Engineer: The target is the F subunit of a vacuolar proton-transporting two-sector ATPase from an unclassified Spirochaetota bacterium. Its site combines hydrophobic helix and strand surfaces with neighbouring loops, and the design is a helical, 92-residue minibinder.

Target: MKTVVLGDKYTVLLFSFAGLEGRIVENEAQAIEQVKDIRRNKEYGLMIVTERIAQWANTWINKTRFSKSNLLIVEVPDRSGHIETGKSLSDFIREAVGIRI

Starting binder: GLEKLRKKYYKKAEKIAKKKVKEIEKLKKELEELIKSSKDVEKLAKKYEKYLSKLDEFAENNPKEFIKVIAGLLIYKEYGGEFGEKLLKKAQ

Predicted starting complex, target first:
């Protein structure tokens, strides 16, 4: 299974240093389109997504989190900082593996 | 360069990945106890337990990919602030 990053240009670039595939997303319509496309492809096992993009596609992100899908979602802040949404499942997982962003 | 950066963070990520199963199993057990102890947290704790089980399965079945994910998160933590952003602009 492989990983995809949904983020702005700088987020995608930074994750590319670790060899991770990325898709640049600039608006709500693109966010929804990309999340729906990734959900359909069984080759993806993990999606790293910026909090802003996850908020734009919130319905589809939540459908993925709470479905039988094996696609894991890890949210990260973009350069604008954390969006005030309370603690997320991704915060919990990042703490569990010793990575706090 | 990029190869040095990638090798540095892959080493760090590999160490974290080797400890991963034990830490995830510990958290799963803690969530199981929370589920037993309170009706109010049961639904949320079951969601977290399900997520941890998916993460454990991903890491076990995709160890190289899991190392890449951890390395990416470490790089993003180190260089994702305003200072790192300025350095990346200069490198372009």
């Amino acid at each position: 299974m492989k990983t995809v990053v949904l983020g702005d240009k700088y987020t995608v670039l930074l994750f590319s240093f670790a060899g991770l595939e990325g898709r640049i997303v600039e608006n709500e319509a693109q966010a929804i389109e990309q999340v729906k496309d990734i959900r359909r492809n069984k080759e993806y096992g993990l999606m790293i997504v910026t909090e802003r993009i996850a908020q734009w596609a919130n319905t589809w992100i939540n459908k993925t989190r709470f479905s039988k899908s094996n696609l894991l979602i890890v949210e990260v802040p973009d350069r604008s900082g954390h969006i005030e949404t309370g603690k997320s499942l991704s915060d919990f997982i990042r703490e569990a593996v010793g990575i706090r962003i | 360069g990029l190869e040095k950066l990638r090798k540095k963070y892959y080493k760090k990520a590999e160490k974290i990945a080797k400890k991963k199963v034990k830490e995830i199993e510990k958290l799963k057990k803690e969530l199981e106890e929370l589920i037993k102890s309170s009706k109010d947290v049961e639904k949320l704790a079951k969601k977290y337990e399900k997520y941890l089980s998916k993460l454990d399965e991903f890491a076990e079945n995709n160890p190289k990919e899991f190392i890449k994910v951890i390395a990416g998160l470490l790089i993003y933590k180190e260089y994702g602030g305003e200072f790192g952003e300025k350095l990346l602009k200069k490198a372009q």

Analyst: All structures and binding effects here are computed predictions, not experimental measurements.

Engineer: Each round modifies the template, the best design so far. Binder Lys47 rests against target Phe66. What does K47L do?

Analyst: The modelled interface is about the same, so the template stays. Leucine meets Phe66 too, probably standing in for lysine's hydrocarbon stem.

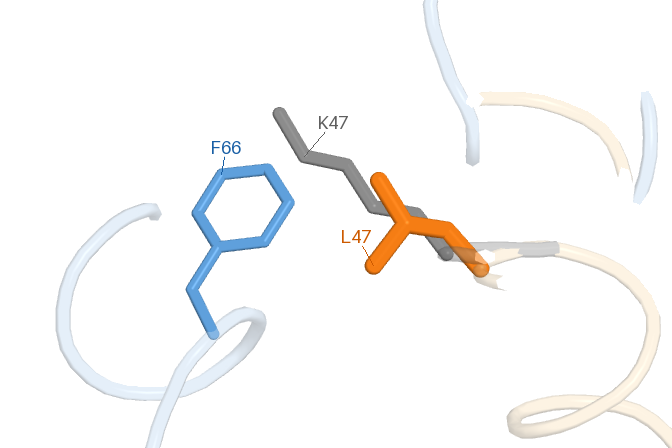
K47L beside target Phe66, with the old side chain gray, the new one orange and target residues blue. Here and below, any dashes link polar atoms that lie close in one sampled model; the text follows the consensus of the predictions, so the two can differ.

Engineer: And K68L, where the lysine in binder helix 3 touches target Leu20?

Analyst: It is expected to make little difference and is not kept. Leucine only grazes target Ala18 and Leu20, with mixed gains and losses elsewhere.

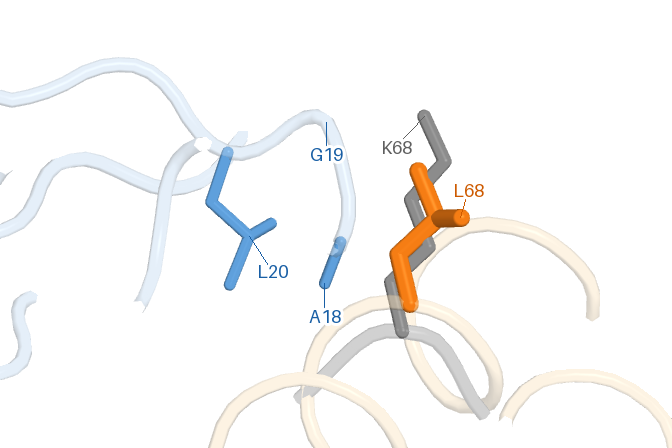
K68L near target Ala18, Gly19 and Leu20.

Engineer: What about L2E/K20Y/K77H? Binder Leu2 contacts target Phe17, Lys20 has no steady partner, and Lys77 brushes target Arg100 and Ile101.

Analyst: The prediction hardly moves, and the template stands. In a shifted pose, Glu2 retains target Phe17, and His77 meets target Leu89 and Phe92. Tyr20 reaches target Ile93, Arg94 and Ile99 and hydrogen-bonds to the Ser90 backbone. Losses elsewhere may offset these gains.

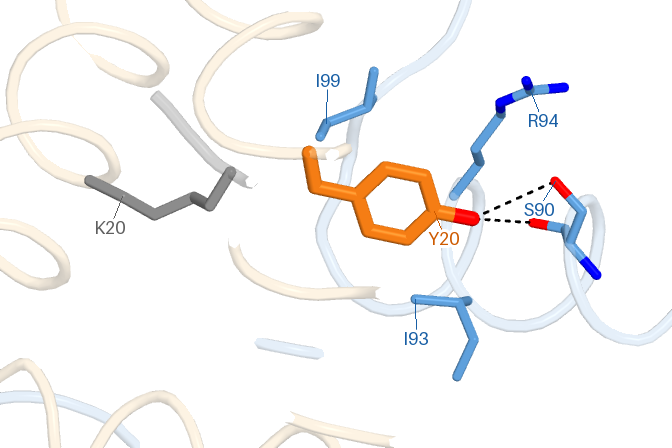
K20Y with target Ser90, Ile93, Arg94 and Ile99.

Engineer: Does K77V alone, replacing that loosely engaged lysine, matter?

Analyst: It comes out roughly neutral and is dropped. Valine finds target Phe92 as the binder shifts, but binder Tyr48 leaves target Leu89, suggesting a trade of contacts.

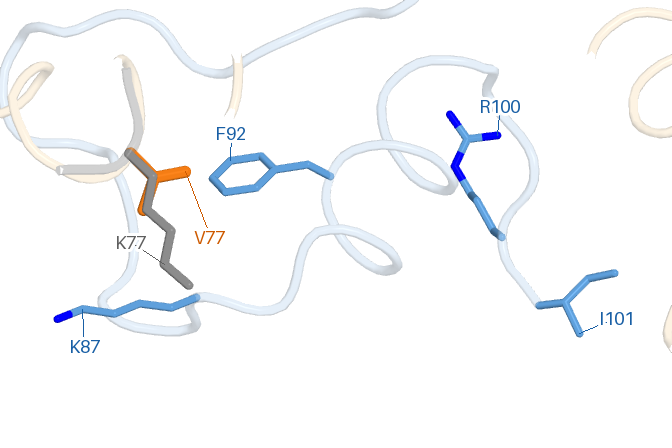
K77V with target Lys87, Phe92, Arg100 and Ile101.

Engineer: Binder Gly72, in helix 3, lightly contacts target Phe15, Ala18 and Leu20. How does G72F fare?

Analyst: The modelled interface deteriorates sharply, so glycine stays. No reliable binding arrangement emerges. The helix probably lies too close to the target here to admit a ring.

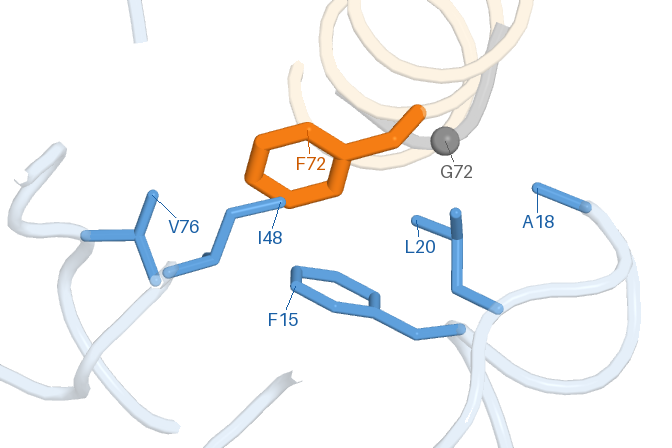
G72F among target Phe15, Ala18, Leu20, Ile48 and Val76.

Engineer: And I75E? That binder isoleucine lies against target Phe17 and Ala18.

Analyst: The substitution is expected to hurt and is discarded. Glutamate touches target Leu14 and Phe17, but the pose shifts and binder Leu5 loses Phe17. A charge likely suits this oily patch poorly.

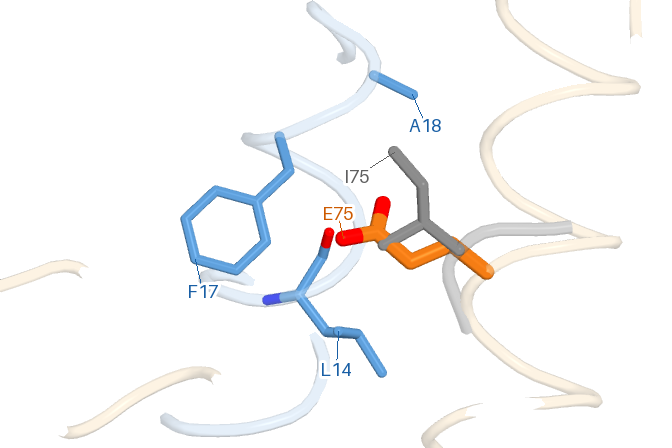
I75E beside target Leu14, Phe17 and Ala18.

Engineer: What of L2E/V41L/K77N? Binder Leu2 meets target Phe17, Val41 has no lasting contact, and Lys77 skims the target's tail.

Analyst: The modelled interface holds level, leaving the template unchanged. Glu2 still meets Phe17, while Leu41 and Asn77 engage nothing consistently. These positions seem tolerant.

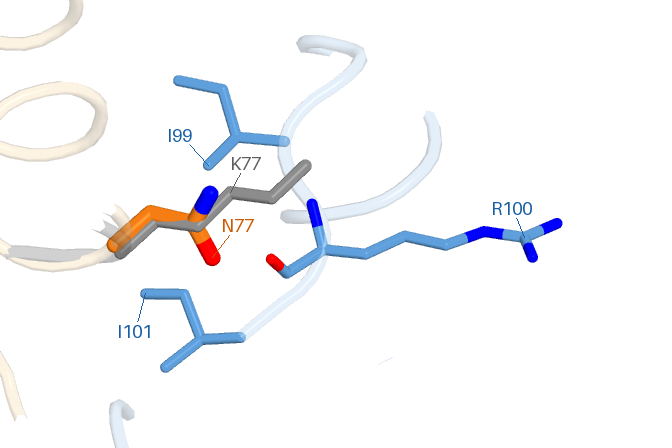
K77N near target Ile99, Arg100 and Ile101.

Engineer: How about K47L/K68L/G81E? The lysines touch target Phe66 and Leu20 respectively, and Gly81, in a binder loop, has no regular partner.

Analyst: The modelled interface improves, and this becomes the template. The leucines keep those partners, and Glu81 just reaches target Arg79. The pose shifts, bringing binder Ile75 and Leu87 onto target Leu14 and binder Tyr76 against Arg79, though binder Tyr10 loses target Ala18. Each leucine is neutral alone, but G81E is never isolated, so the credit belongs to the combination.

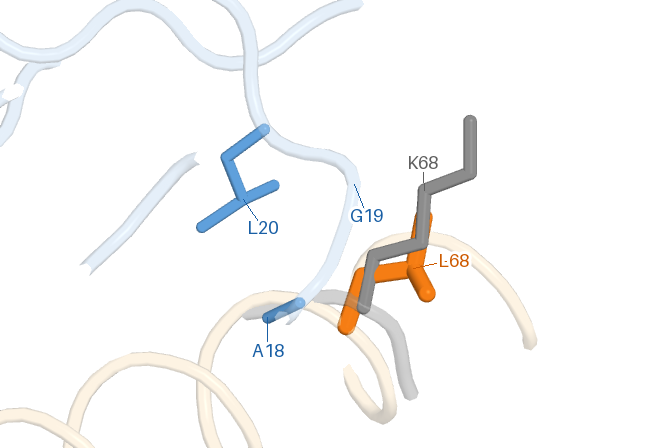
K68L with target Ala18, Gly19 and Leu20.

Engineer: In that template, Tyr51 of binder helix 2 contacts target Leu72 and hydrogen-bonds to the Ile73 backbone. What follows from Y51M?

Analyst: It is expected to hurt, so tyrosine remains. Methionine meets target Leu89 and Ile93 instead, and binder Phe58 also loses Leu72. The ring may help seat helix 2 against the target strand.

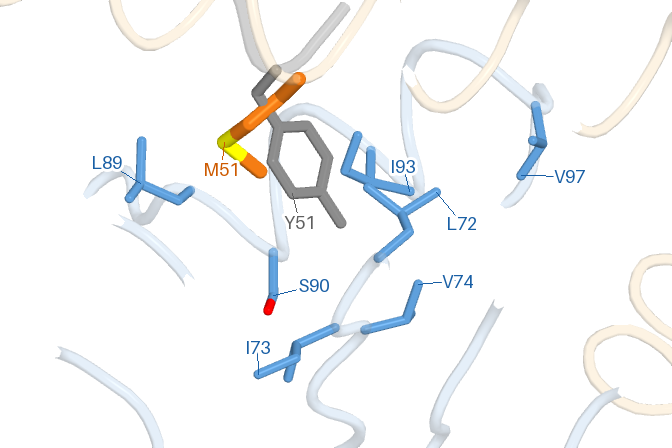
Y51M with target Leu72, Ile73, Leu89 and Ile93.

Engineer: And Y51P, replacing the same strand-facing tyrosine?

Analyst: The modelled interface deteriorates here too, and the template stands. Proline touches target Val97, while binder Lys54 and Phe58 lose target Leu72. Losing the ring is again a plausible cause, and proline may also distort the helix.

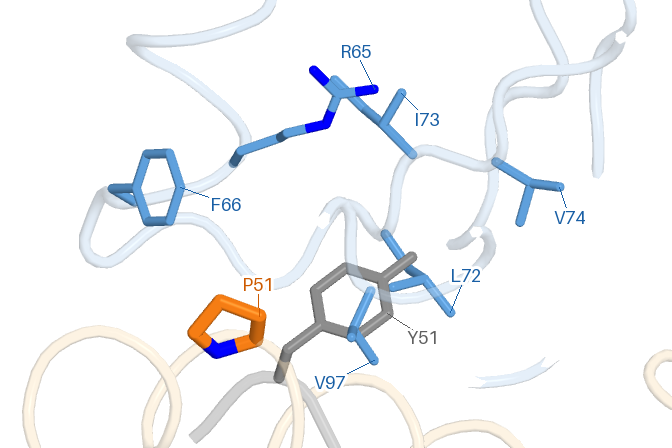
Y51P with target Phe66, Leu72, Ile73 and Val97.

Engineer: Binder Val69 nestles against target Thr3 and Leu46. What does V69N bring?

Analyst: It is expected to hurt and is left behind. Asparagine keeps both contacts and adds a hydrogen bond to Thr3, which probably fails to repay the cost of burying a polar amide.

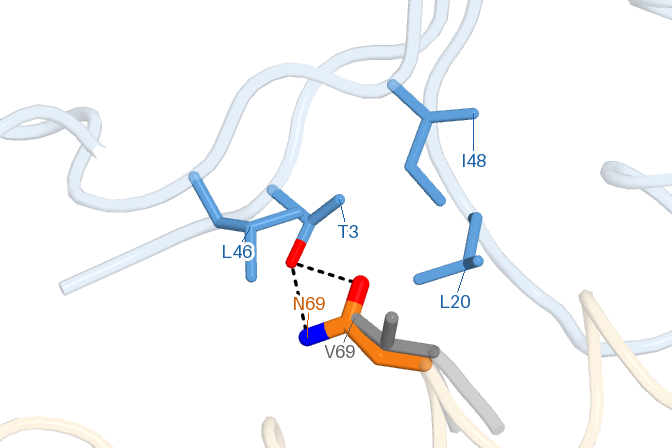
V69N among target Thr3, Leu20, Leu46 and Ile48.

Engineer: Consider R6K/I75E/Y76A. Binder Arg6 hydrogen-bonds to the target backbone at Ser16 and Phe17, and Ile75 covers target Leu14, Phe17 and Ala18. Binder Tyr76 contacts target Thr11, Leu14, Phe15, Val76 and Arg79, bonding to the backbone of Pro77 and Arg79.

Analyst: The modelled interface deteriorates severely, and none is kept. The binder cannot be placed with confidence. Removing the well-embedded tyrosine plausibly compounds the harm I75E does alone, but this round cannot apportion blame.

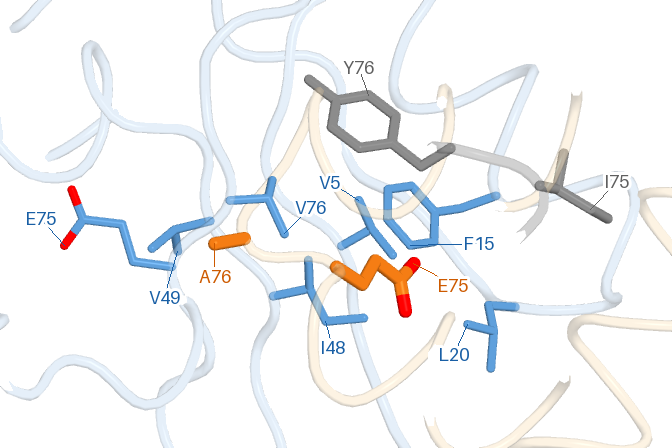
Y76A and I75E laid onto the template's pose, near target Phe15, Leu20, Ile48 and Val76.

Engineer: What about I75A alone, at that same Leu14, Phe17 and Ala18 patch of the target?

Analyst: Alanine is expected to hurt, so isoleucine stays. It merely brushes Leu14, and binder Arg6 loses its bond to target Ser16. Taken with I75E, this suggests a need for hydrophobic bulk.

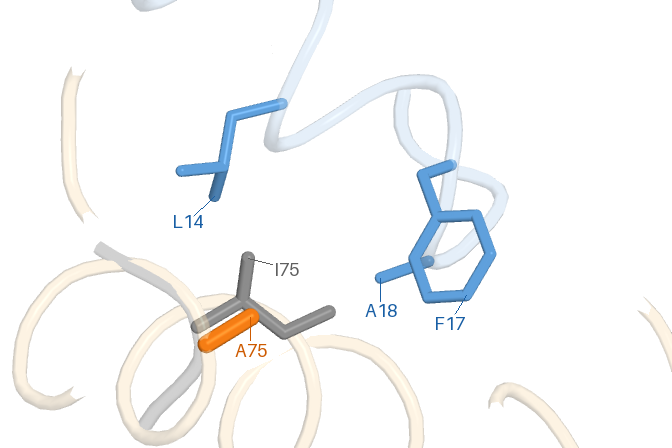
I75A beside target Leu14, Phe17 and Ala18.

Engineer: And K20L, where the lysine in binder helix 1 has no steady target contact?

Analyst: The modelled interface improves greatly, making this the template. Leucine only skims target Ile93, Arg94 and Ile99. Binder Ile24 gains Ile99 and Tyr10 regains target Ala18, though Tyr51 loses its bond to target Ile73. Removing a positive charge near Arg94 may help, but these light contacts do not explain so large a gain.

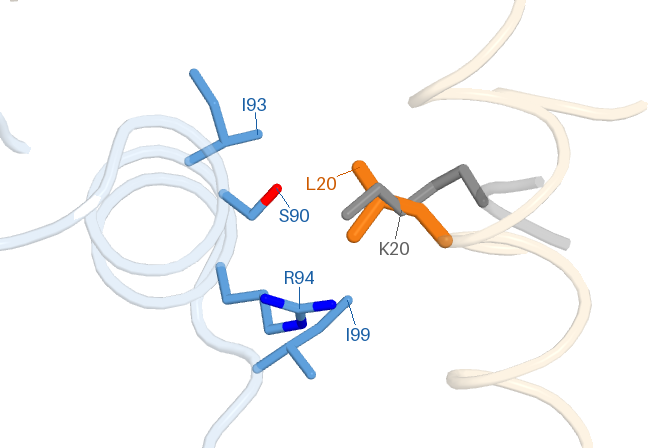
K20L with target Ser90, Ile93, Arg94 and Ile99.

Engineer: Binder Leu5 leans on target Phe17. How does L5W do?

Analyst: It is expected to hurt badly and is rejected. No dependable pose is found, perhaps because tryptophan is too large for the space beside Phe17.

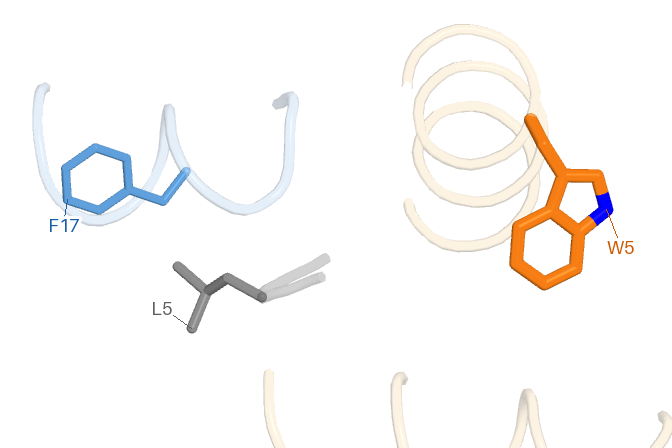
L5W laid onto the template's pose, beside target Phe17.

Engineer: What happens with I70K/L73R/F83Y? Binder Ile70 touches target Ile93, Leu73 meets target Phe15, Phe92, Ile93 and Ala96, and Phe83 contacts target Tyr10.

Analyst: The modelled interface deteriorates drastically, and the template is retained. The binder's placement becomes uncertain. Positive charges in a hydrophobic cluster are the likely cause, although no substitution is tested separately.

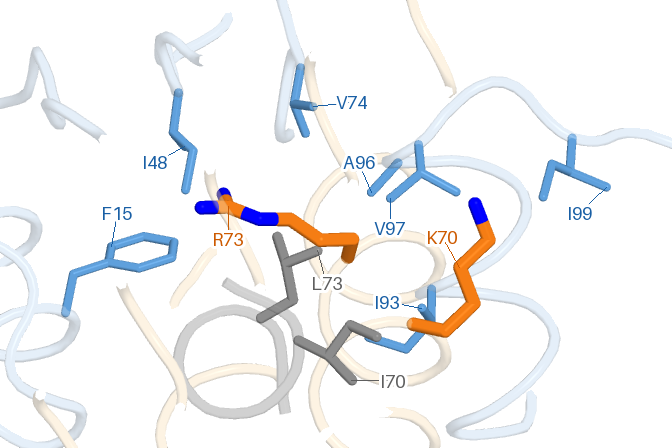
L73R and I70K laid onto the template's pose, near target Phe15, Ile93, Ala96 and Val97.

Engineer: Which design is best overall?

Analyst: The one carrying K20L/K47L/K68L/G81E. Its interface is confidently modelled and greatly improved over the start.

Final binder: GLEKLRKKYYKKAEKIAKKLVKEIEKLKKELEELIKSSKDVEKLAKLYEKYLSKLDEFAENNPKEFILVIAGLLIYKEYGEEFGEKLLKKAQ

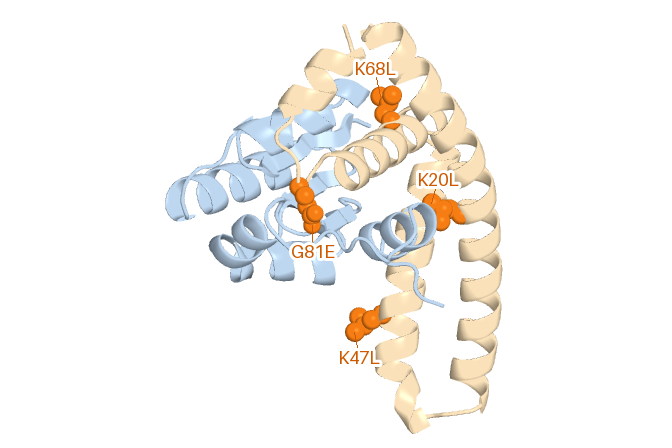
The final complex, with the target pale blue, the binder pale orange and side chains that differ from the start as orange spheres.

Engineer: So what does this target want from a binder?

Analyst: The predictions favor a largely hydrophobic face on binder helix 3: nonpolar Val69 against target Thr3 and Leu46, bulky Ile75 over target Leu14, Phe17 and Ala18, and tiny Gly72 between them. Binder Ile70, Leu73 and the hydrogen-bonding ring of Tyr76 also appear central, though they are only changed in groups.

Around that face, they favor binder Tyr51 by target Leu72, a moderately sized Leu5 by target Phe17, and leucine over lysine at binder position 20. Binder Arg6, Lys54, Asn62 and Glu65 supply hydrogen bonds to the target backbone, while positions 2, 41, 47, 68 and 77 look tolerant. The predictions argue against charged or amide side chains in the hydrophobic patches, large rings at binder positions 5 and 72, and trimming Ile75 or removing the ring of Tyr51.